The target is an ester cyclase from Streptomycetaceae bacterium NBC_01309.

Target sequence: MHEFPTENFDLLTRHQTAENAHDLDATLTTLAEDCVFHDLASGRRWDGHAGATEYYQTWWAAFDHQVASERLHFASPHIVIAETRWVGRHVGKYWGIAPTGRAIDVPVVIFVTFRDGLMAEERFSWDRASLLAQLDCSPGFWGQR

Starting minibinder: MNYKGLTREQMIAEVERKAEQLGDPEKRREYIEHRITALDLFPHVDSEFFMRNADDLLKKFLQ

Predicted structure:
Amino acid sequence: MHEFPTENFDLLTRHQTAENAHDLDATLTTLAEDCVFHDLASGRRWDGHAGATEYYQTWWAAFDHQVASERLHFASPHIVIAETRWVGRHVGKYWGIAPTGRAIDVPVVIFVTFRDGLMAEERFSWDRASLLAQLDCSPGFWGQR
Amino acid sequence: MNYKGLTREQMIAEVERKAEQLGDPEKRREYIEHRITALDLFPHVDSEFFMRNADDLLKKFLQ
């Protein structure tokens, strides 16, 4: 494990604590003003604190969930790759799907970039079809009844 | 102390022992809670890395 700064690990700890409390204000304090969230599964991108706000509010409205970071890979002093699981319940509308109350447990790989003592970027790689399957939705027949 | 291969319990015990250097009880509580939170969030973190991070954080609390 080479030179991943204590400051970045402590920042990550604060970020995930705030995120799991669904505390938007505390979460934003850990993010660079020009931060980027990039969902690689959907291609969606959110920029800045306004984008991050939209991202978190969308997710937290749909899912009452927590993020568990199972493994960290310190790729450089500025990049950590987190193997996470998003665990919780489907409690609100998501992608046109009314709340099902179903449990979710989704593996998500997150590439986190740090810059100047703040989190500058999160890129998430995950299988969206797996989430839809957990909600009992068929991706192959979404246009049919 | 050798930080390699410590269990969660061993790491918490070391954190608690190190916190005794903090004279202010609120700083001791804050330091310990921060460290336990990190272990709860990242249960597979390398013990050597975690304990070096704990040492660095303690220096900041002592300032």

All structures and binding changes here come from computational prediction, not laboratory measurement.

## Variant 1

What happens when p.Phe42Leu shrinks a side chain in the binder's loop?

Prediction: Computed binding goes down sharply. Phe42 nestles among the target's Phe9, Leu12, Thr13, Ser69 and Leu72, whereas the leucine variant cannot be placed reliably. Leucine is hydrophobic too, but probably cannot fill the ring's space. The starting design remains the template.

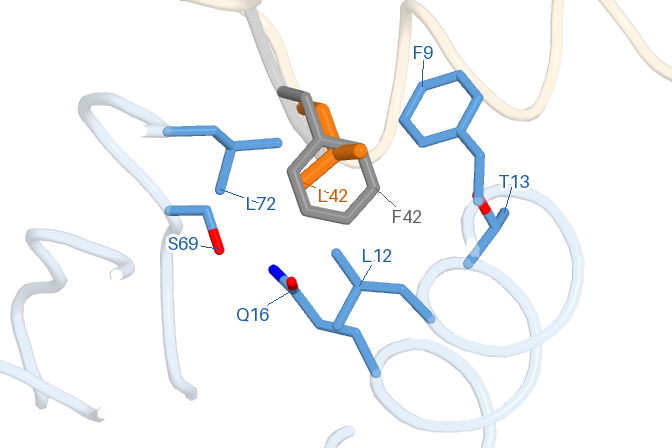
The mutation p.Phe42Leu, with the old side chain gray, the new one orange, and target residues including Phe9, Leu12 and Leu72 blue. In every panel, a dashed line is a polar contact in that particular model; the text follows the consensus of the predictions, so the two can differ.

## Variant 2

How does a long, positive side chain fare there, in p.Phe42Arg?

Prediction: The predicted loss is large. No dependable binding arrangement emerges, plausibly because burying a charge against the target's Phe9, Leu12 and Leu72 is costly.

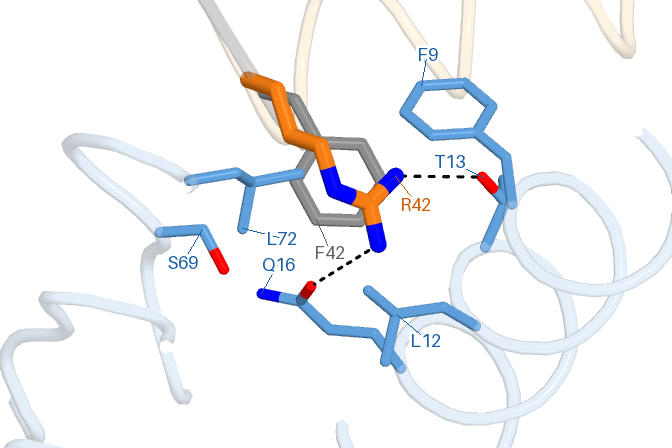
Binder p.Phe42Arg beside target Phe9, Leu12 and Leu72.

## Variant 3

And the opposite charge, with p.Phe42Asp?

Prediction: This variant greatly underperforms in silico. Its position on the target is uncertain, and aspartate likely combines two drawbacks: too little bulk and a charge that prefers water.

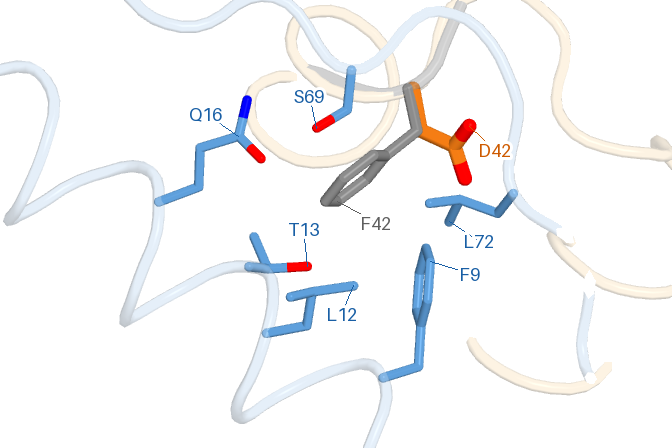
The p.Phe42Asp variant laid onto the template's pose, near target Phe9, Leu12 and Leu72.

## Variant 4

What does p.Phe49Tyr do by adding a hydroxyl in the binder's third helix?

Prediction: Computed binding goes up. Tyrosine keeps the ring's contacts with target Phe4, Phe9 and Phe74, reaches Glu3, and hydrogen bonds to the Phe4 backbone. These additions seem to outweigh a lost hydrogen bond between binder Asn53 and target Asp10. This variant becomes the template.

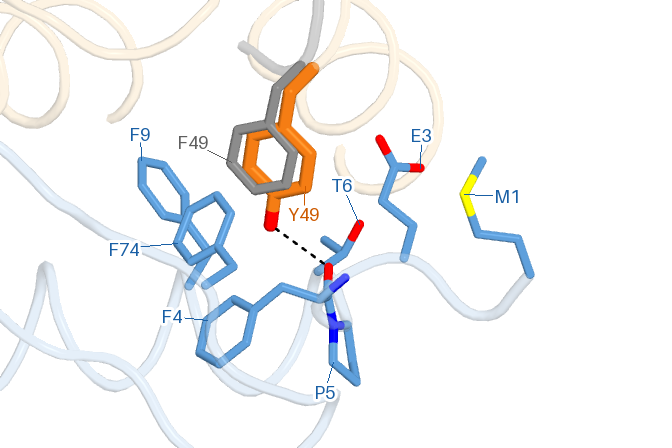
Binder p.Phe49Tyr among target Glu3, Phe4, Phe9 and Phe74.

## Variant 5

What if that side chain becomes aliphatic, through p.Tyr49Leu?

Prediction: A large predicted loss follows. Leucine touches target Met1 and the same phenylalanines, but gives up Glu3 and the backbone hydrogen bond. Binder Asn53 and Asp56 also lose interactions with target Thr6, suggesting that a ring helps seat the whole helix. Tyr49 stays.

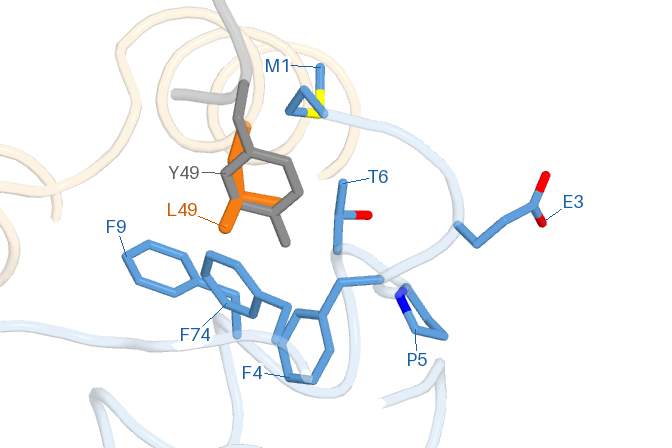
Binder p.Tyr49Leu with target Met1, Phe4, Phe9 and Phe74.

## Variant 6

Does branching matter when p.Leu41Ile alters the binder's second helix?

Prediction: Predicted affinity is lower. Isoleucine retains leucine's contacts with target Thr13 and Gln16 and adds Thr17, so contacts alone do not explain the drop. Branching near the backbone may suit this helix less well.

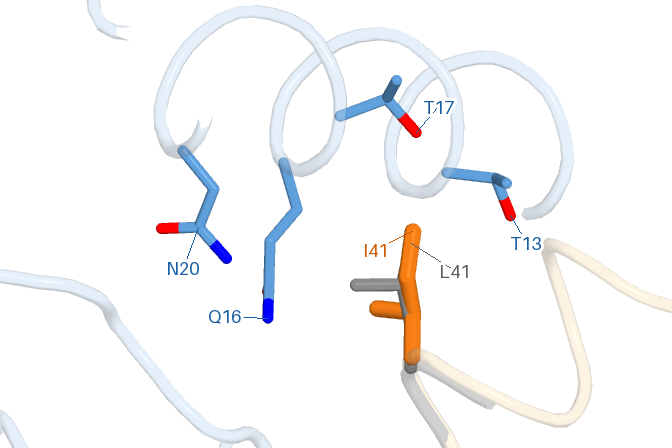
Binder p.Leu41Ile facing target Thr13, Gln16 and Thr17.

## Variant 7

What comes of one extra carbon in the binder's loop, with p.Val45Ile?

Prediction: Computed binding is essentially unchanged. Valine rests against target Phe9, and isoleucine also reaches Phe74, without evident benefit. The template keeps Val45.

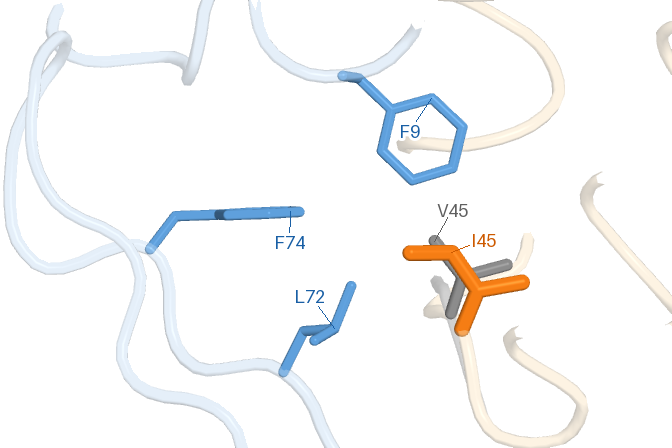
Binder p.Val45Ile near target Phe9, Leu72 and Phe74.

## Variant 8

How does p.Arg35Trp, trading charge for a ring in the binder's second helix, compare?

Prediction: It underperforms by a wide margin in silico. Arginine only grazes target Phe9 in this template, while tryptophan lies against it. That does not account for the loss, but removing a positive charge near target Asp10, arginine's salt bridge partner in the starting design, might.

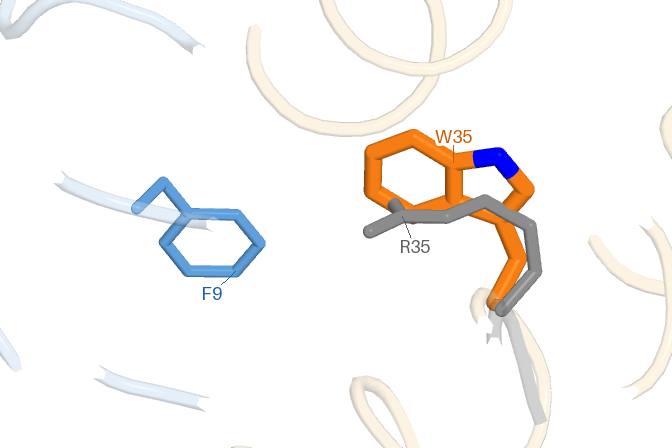
Binder p.Arg35Trp next to target Phe9.

## Variant 9

What about a larger ring in the binder's loop, through p.His44Trp?

Prediction: Computed binding goes down. Histidine touches target Glu70; tryptophan spreads from Ser69 to Leu72 and hydrogen bonds to the Ser69 and Glu70 backbones. However, binder Ala38, Val45 and Asn53 all lose target Phe9, so the local additions may come at the expense of central packing.

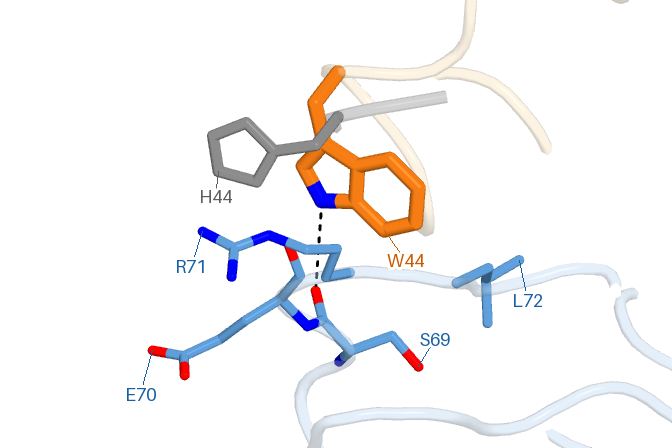
Binder p.His44Trp along target Ser69, Glu70, Arg71 and Leu72.

## Variant 10

How does the binder's second helix respond to an acid, in p.Leu41Asp?

Prediction: Predicted affinity is far lower. Leucine's contacts with target Thr13 and Gln16 give way to an uncertain complex. Perhaps a carboxylate must shed water here without finding a positive partner.

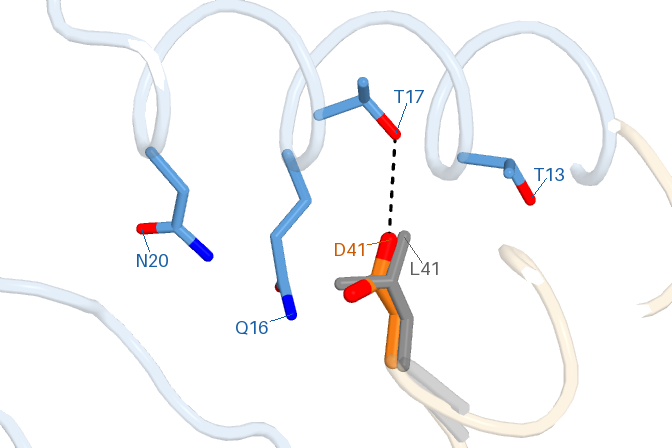
Binder p.Leu41Asp near target Thr13, Gln16 and Thr17.

## Variant 11

What follows when p.Asn53Phe swaps an amide for a ring in the binder's third helix?

Prediction: The variant outperforms the template in silico. Phenylalanine gives up asparagine's hydrogen bond to target Thr6, but still touches Thr6 and Phe9 and adds Asp10. Covering Phe9 with a nonpolar ring plausibly helps. Elsewhere, binder Phe42 reaches target Gln16, and binder Tyr49 gains target Thr6 and a hydrogen bond to the Pro5 backbone, although binder His34 leaves Asp10. Phe53 is carried forward.

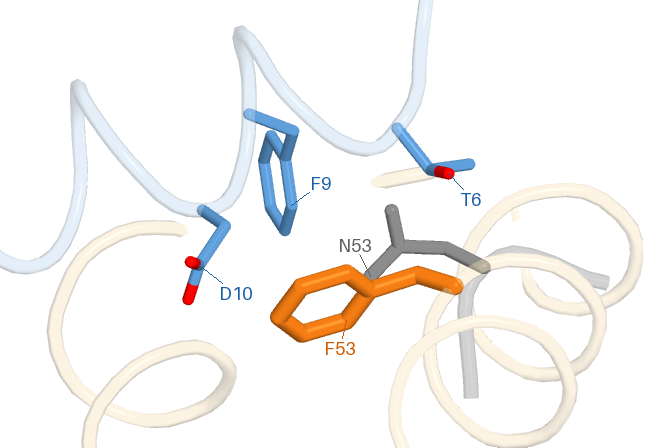
Binder p.Asn53Phe beside target Thr6, Phe9 and Asp10.

## Variant 12

Does neutralizing the neighboring binder residue with p.Arg52Gln change anything?

Prediction: Predicted affinity holds about level. Arginine forms a salt bridge with target Glu3, while glutamine merely brushes Thr6. The bridge apparently contributes little, as is common where water competes. The template retains Arg52.

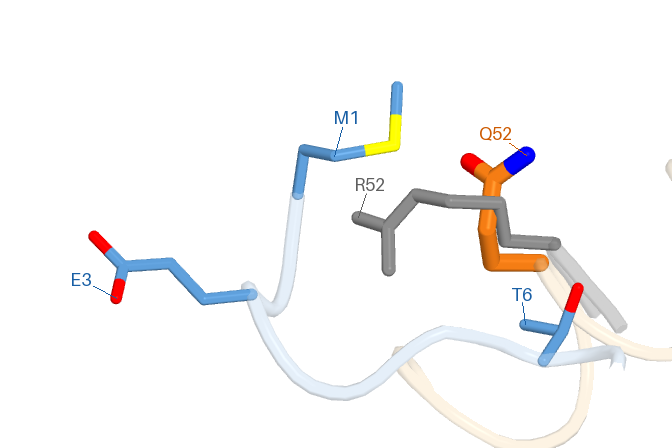
Binder p.Arg52Gln with target Met1, Glu3 and Thr6.

## Variant 13

What does p.Leu41Pro do in the binder's second helix?

Prediction: Computed binding falls steeply. Leucine sits against target Thr13 and Gln16, but the proline variant finds no convincing fit. Proline restricts the backbone and lacks an amide hydrogen, so it may distort the helix just before binder Phe42.

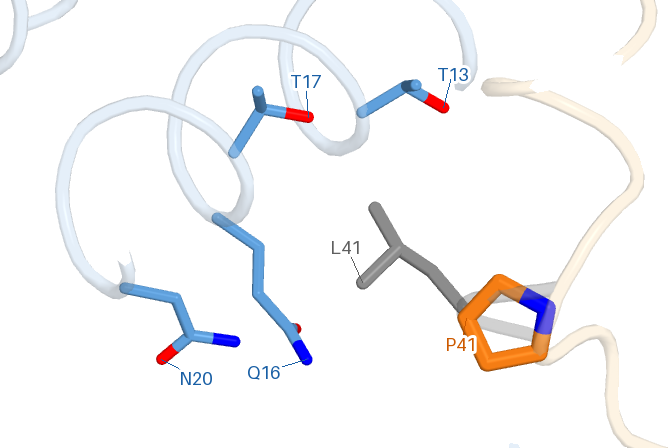
The p.Leu41Pro variant laid onto the template's pose, near target Thr13, Gln16 and Thr17.

## Variant 14

How does p.Arg35Trp fare now that the binder carries Phe53?

Prediction: Again there is a predicted loss. A faint contact with target Asp10 is exchanged for packing against Phe9. Binder Val45 gains target Phe74, and binder Arg52 and Phe53 engage target Phe4, but binder Tyr49 loses its hydrogen bonds to the target backbone and its Thr6 contact. The missing charge may again matter, and Arg35 stays.

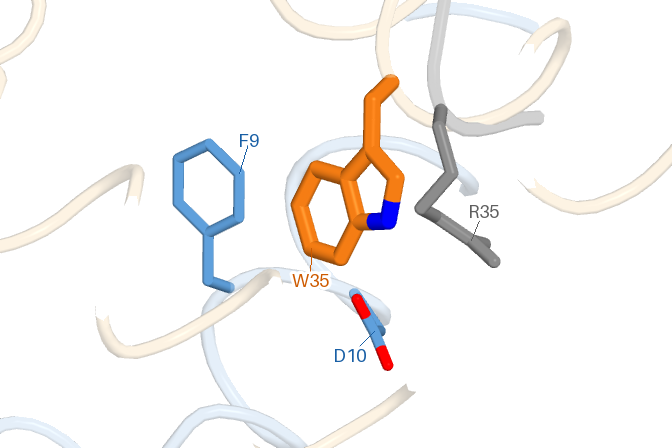
Binder p.Arg35Trp beside target Phe9 and Asp10.

## Variant 15

What about a neutral, polar side chain in the binder's loop, with p.Phe42Gln?

Prediction: Predicted affinity is much lower. The ring's broad contact with target Phe9, Leu12, Leu72 and their neighbors is replaced by no reliable arrangement. Together with leucine, arginine and aspartate, this suggests that the site needs both bulk and a nonpolar face.

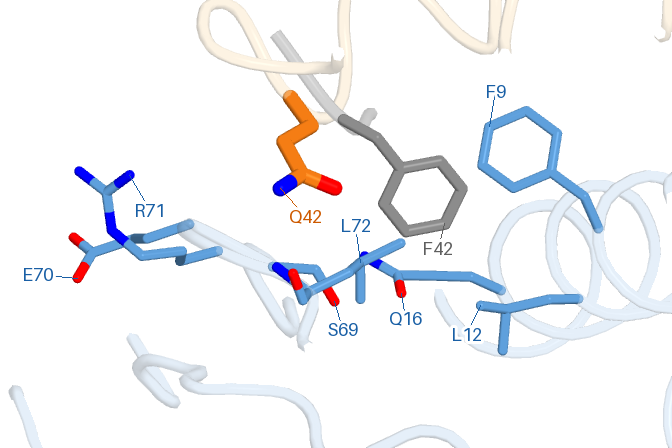
The p.Phe42Gln variant laid onto the template's pose, near target Phe9, Leu12 and Leu72.

## Variant 16

And a small amide in the binder's second helix, through p.Leu41Asn?

Prediction: The mutation brings a predicted gain. Where leucine simply leans on target Thr13 and Gln16, asparagine hydrogen bonds to Gln16 and Thr17, and its backbone also bonds to Gln16. Unlike aspartate, it is uncharged and can donate hydrogen bonds, which probably suits this polar patch. Binder Val45, Phe50 and Phe53 gain target Phe74, Phe9 and Phe4, respectively, while binder Tyr49 loses target Thr6 and its bonds to the target backbone. Asn41 joins the template.

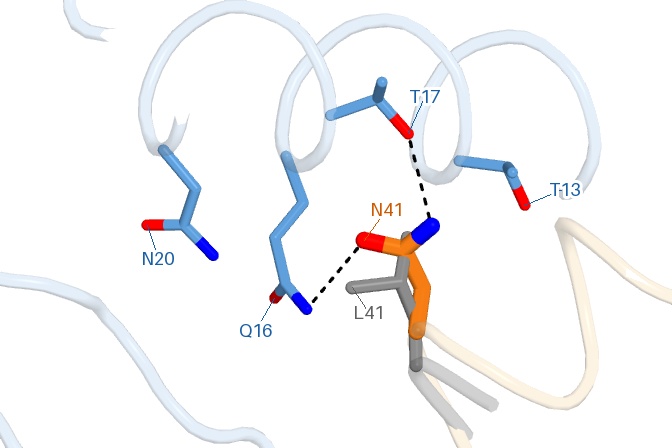
Binder p.Leu41Asn facing target Thr13, Gln16, Thr17 and Asn20.

## Variant 17

What is the effect of p.Ile36Glu, a new charge in the binder's second helix?

Prediction: Computed binding hardly moves. Neither side chain makes lasting contact with the target, which likely explains the indifference. Ile36 is kept.

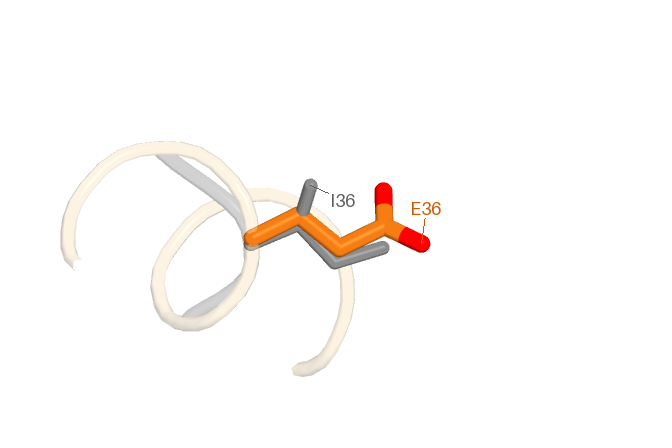
Binder p.Ile36Glu, with no target residue close enough to draw.

## Variant 18

Does making the next binder residue more hydrophobic, with p.Thr37Ile, matter?

Prediction: Variant and template perform about equally in silico. Both residues only skim target Thr13 and Thr17, so isoleucine probably buries little extra surface. Thr37 remains.

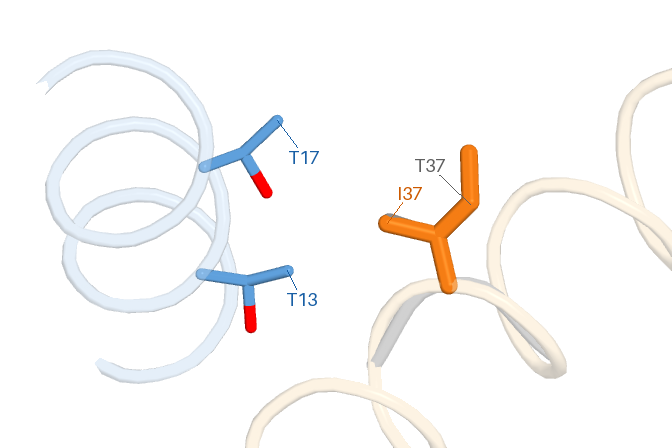
Binder p.Thr37Ile near target Thr13 and Thr17.

## What does this target want?

The best design carries p.Leu41Asn, p.Phe49Tyr and p.Asn53Phe. Its interface is confidently modelled, and its predicted affinity is far higher than the starting design's.

Final sequence: MNYKGLTREQMIAEVERKAEQLGDPEKRREYIEHRITALDNFPHVDSEYFMRFADDLLKKFLQ

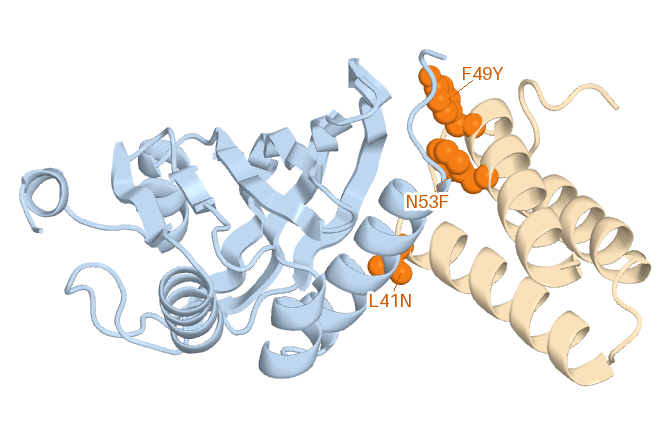
The final complex, with the target pale blue, the binder pale orange, and side chains that differ from the start as orange spheres.

The predictions favor an aromatic cluster around the target's Phe9. On the binder, that means phenylalanine at 42, also reaching target Leu12 and Leu72; tyrosine at 49, beside target Phe74; and phenylalanine at 53, spanning target Phe4, Thr6, Phe9 and Phe74. Tyr49's hydrogen bonds do not persist in the final model, so its hydroxyl's role there is uncertain.

At the polar edge, they favor a neutral amide at binder position 41, paired with target Gln16 and Thr17, and arginine at 35, which forms a salt bridge with target Asp10 in the final complex. Binder positions 36, 37, 45 and 52 each tolerate the one substitution tried.

They disfavor replacing the binder's Phe42, removing the ring at 49, putting isoleucine, aspartate or proline at 41, and introducing tryptophan at 35 or 44, even where the new side chain touches more of the target.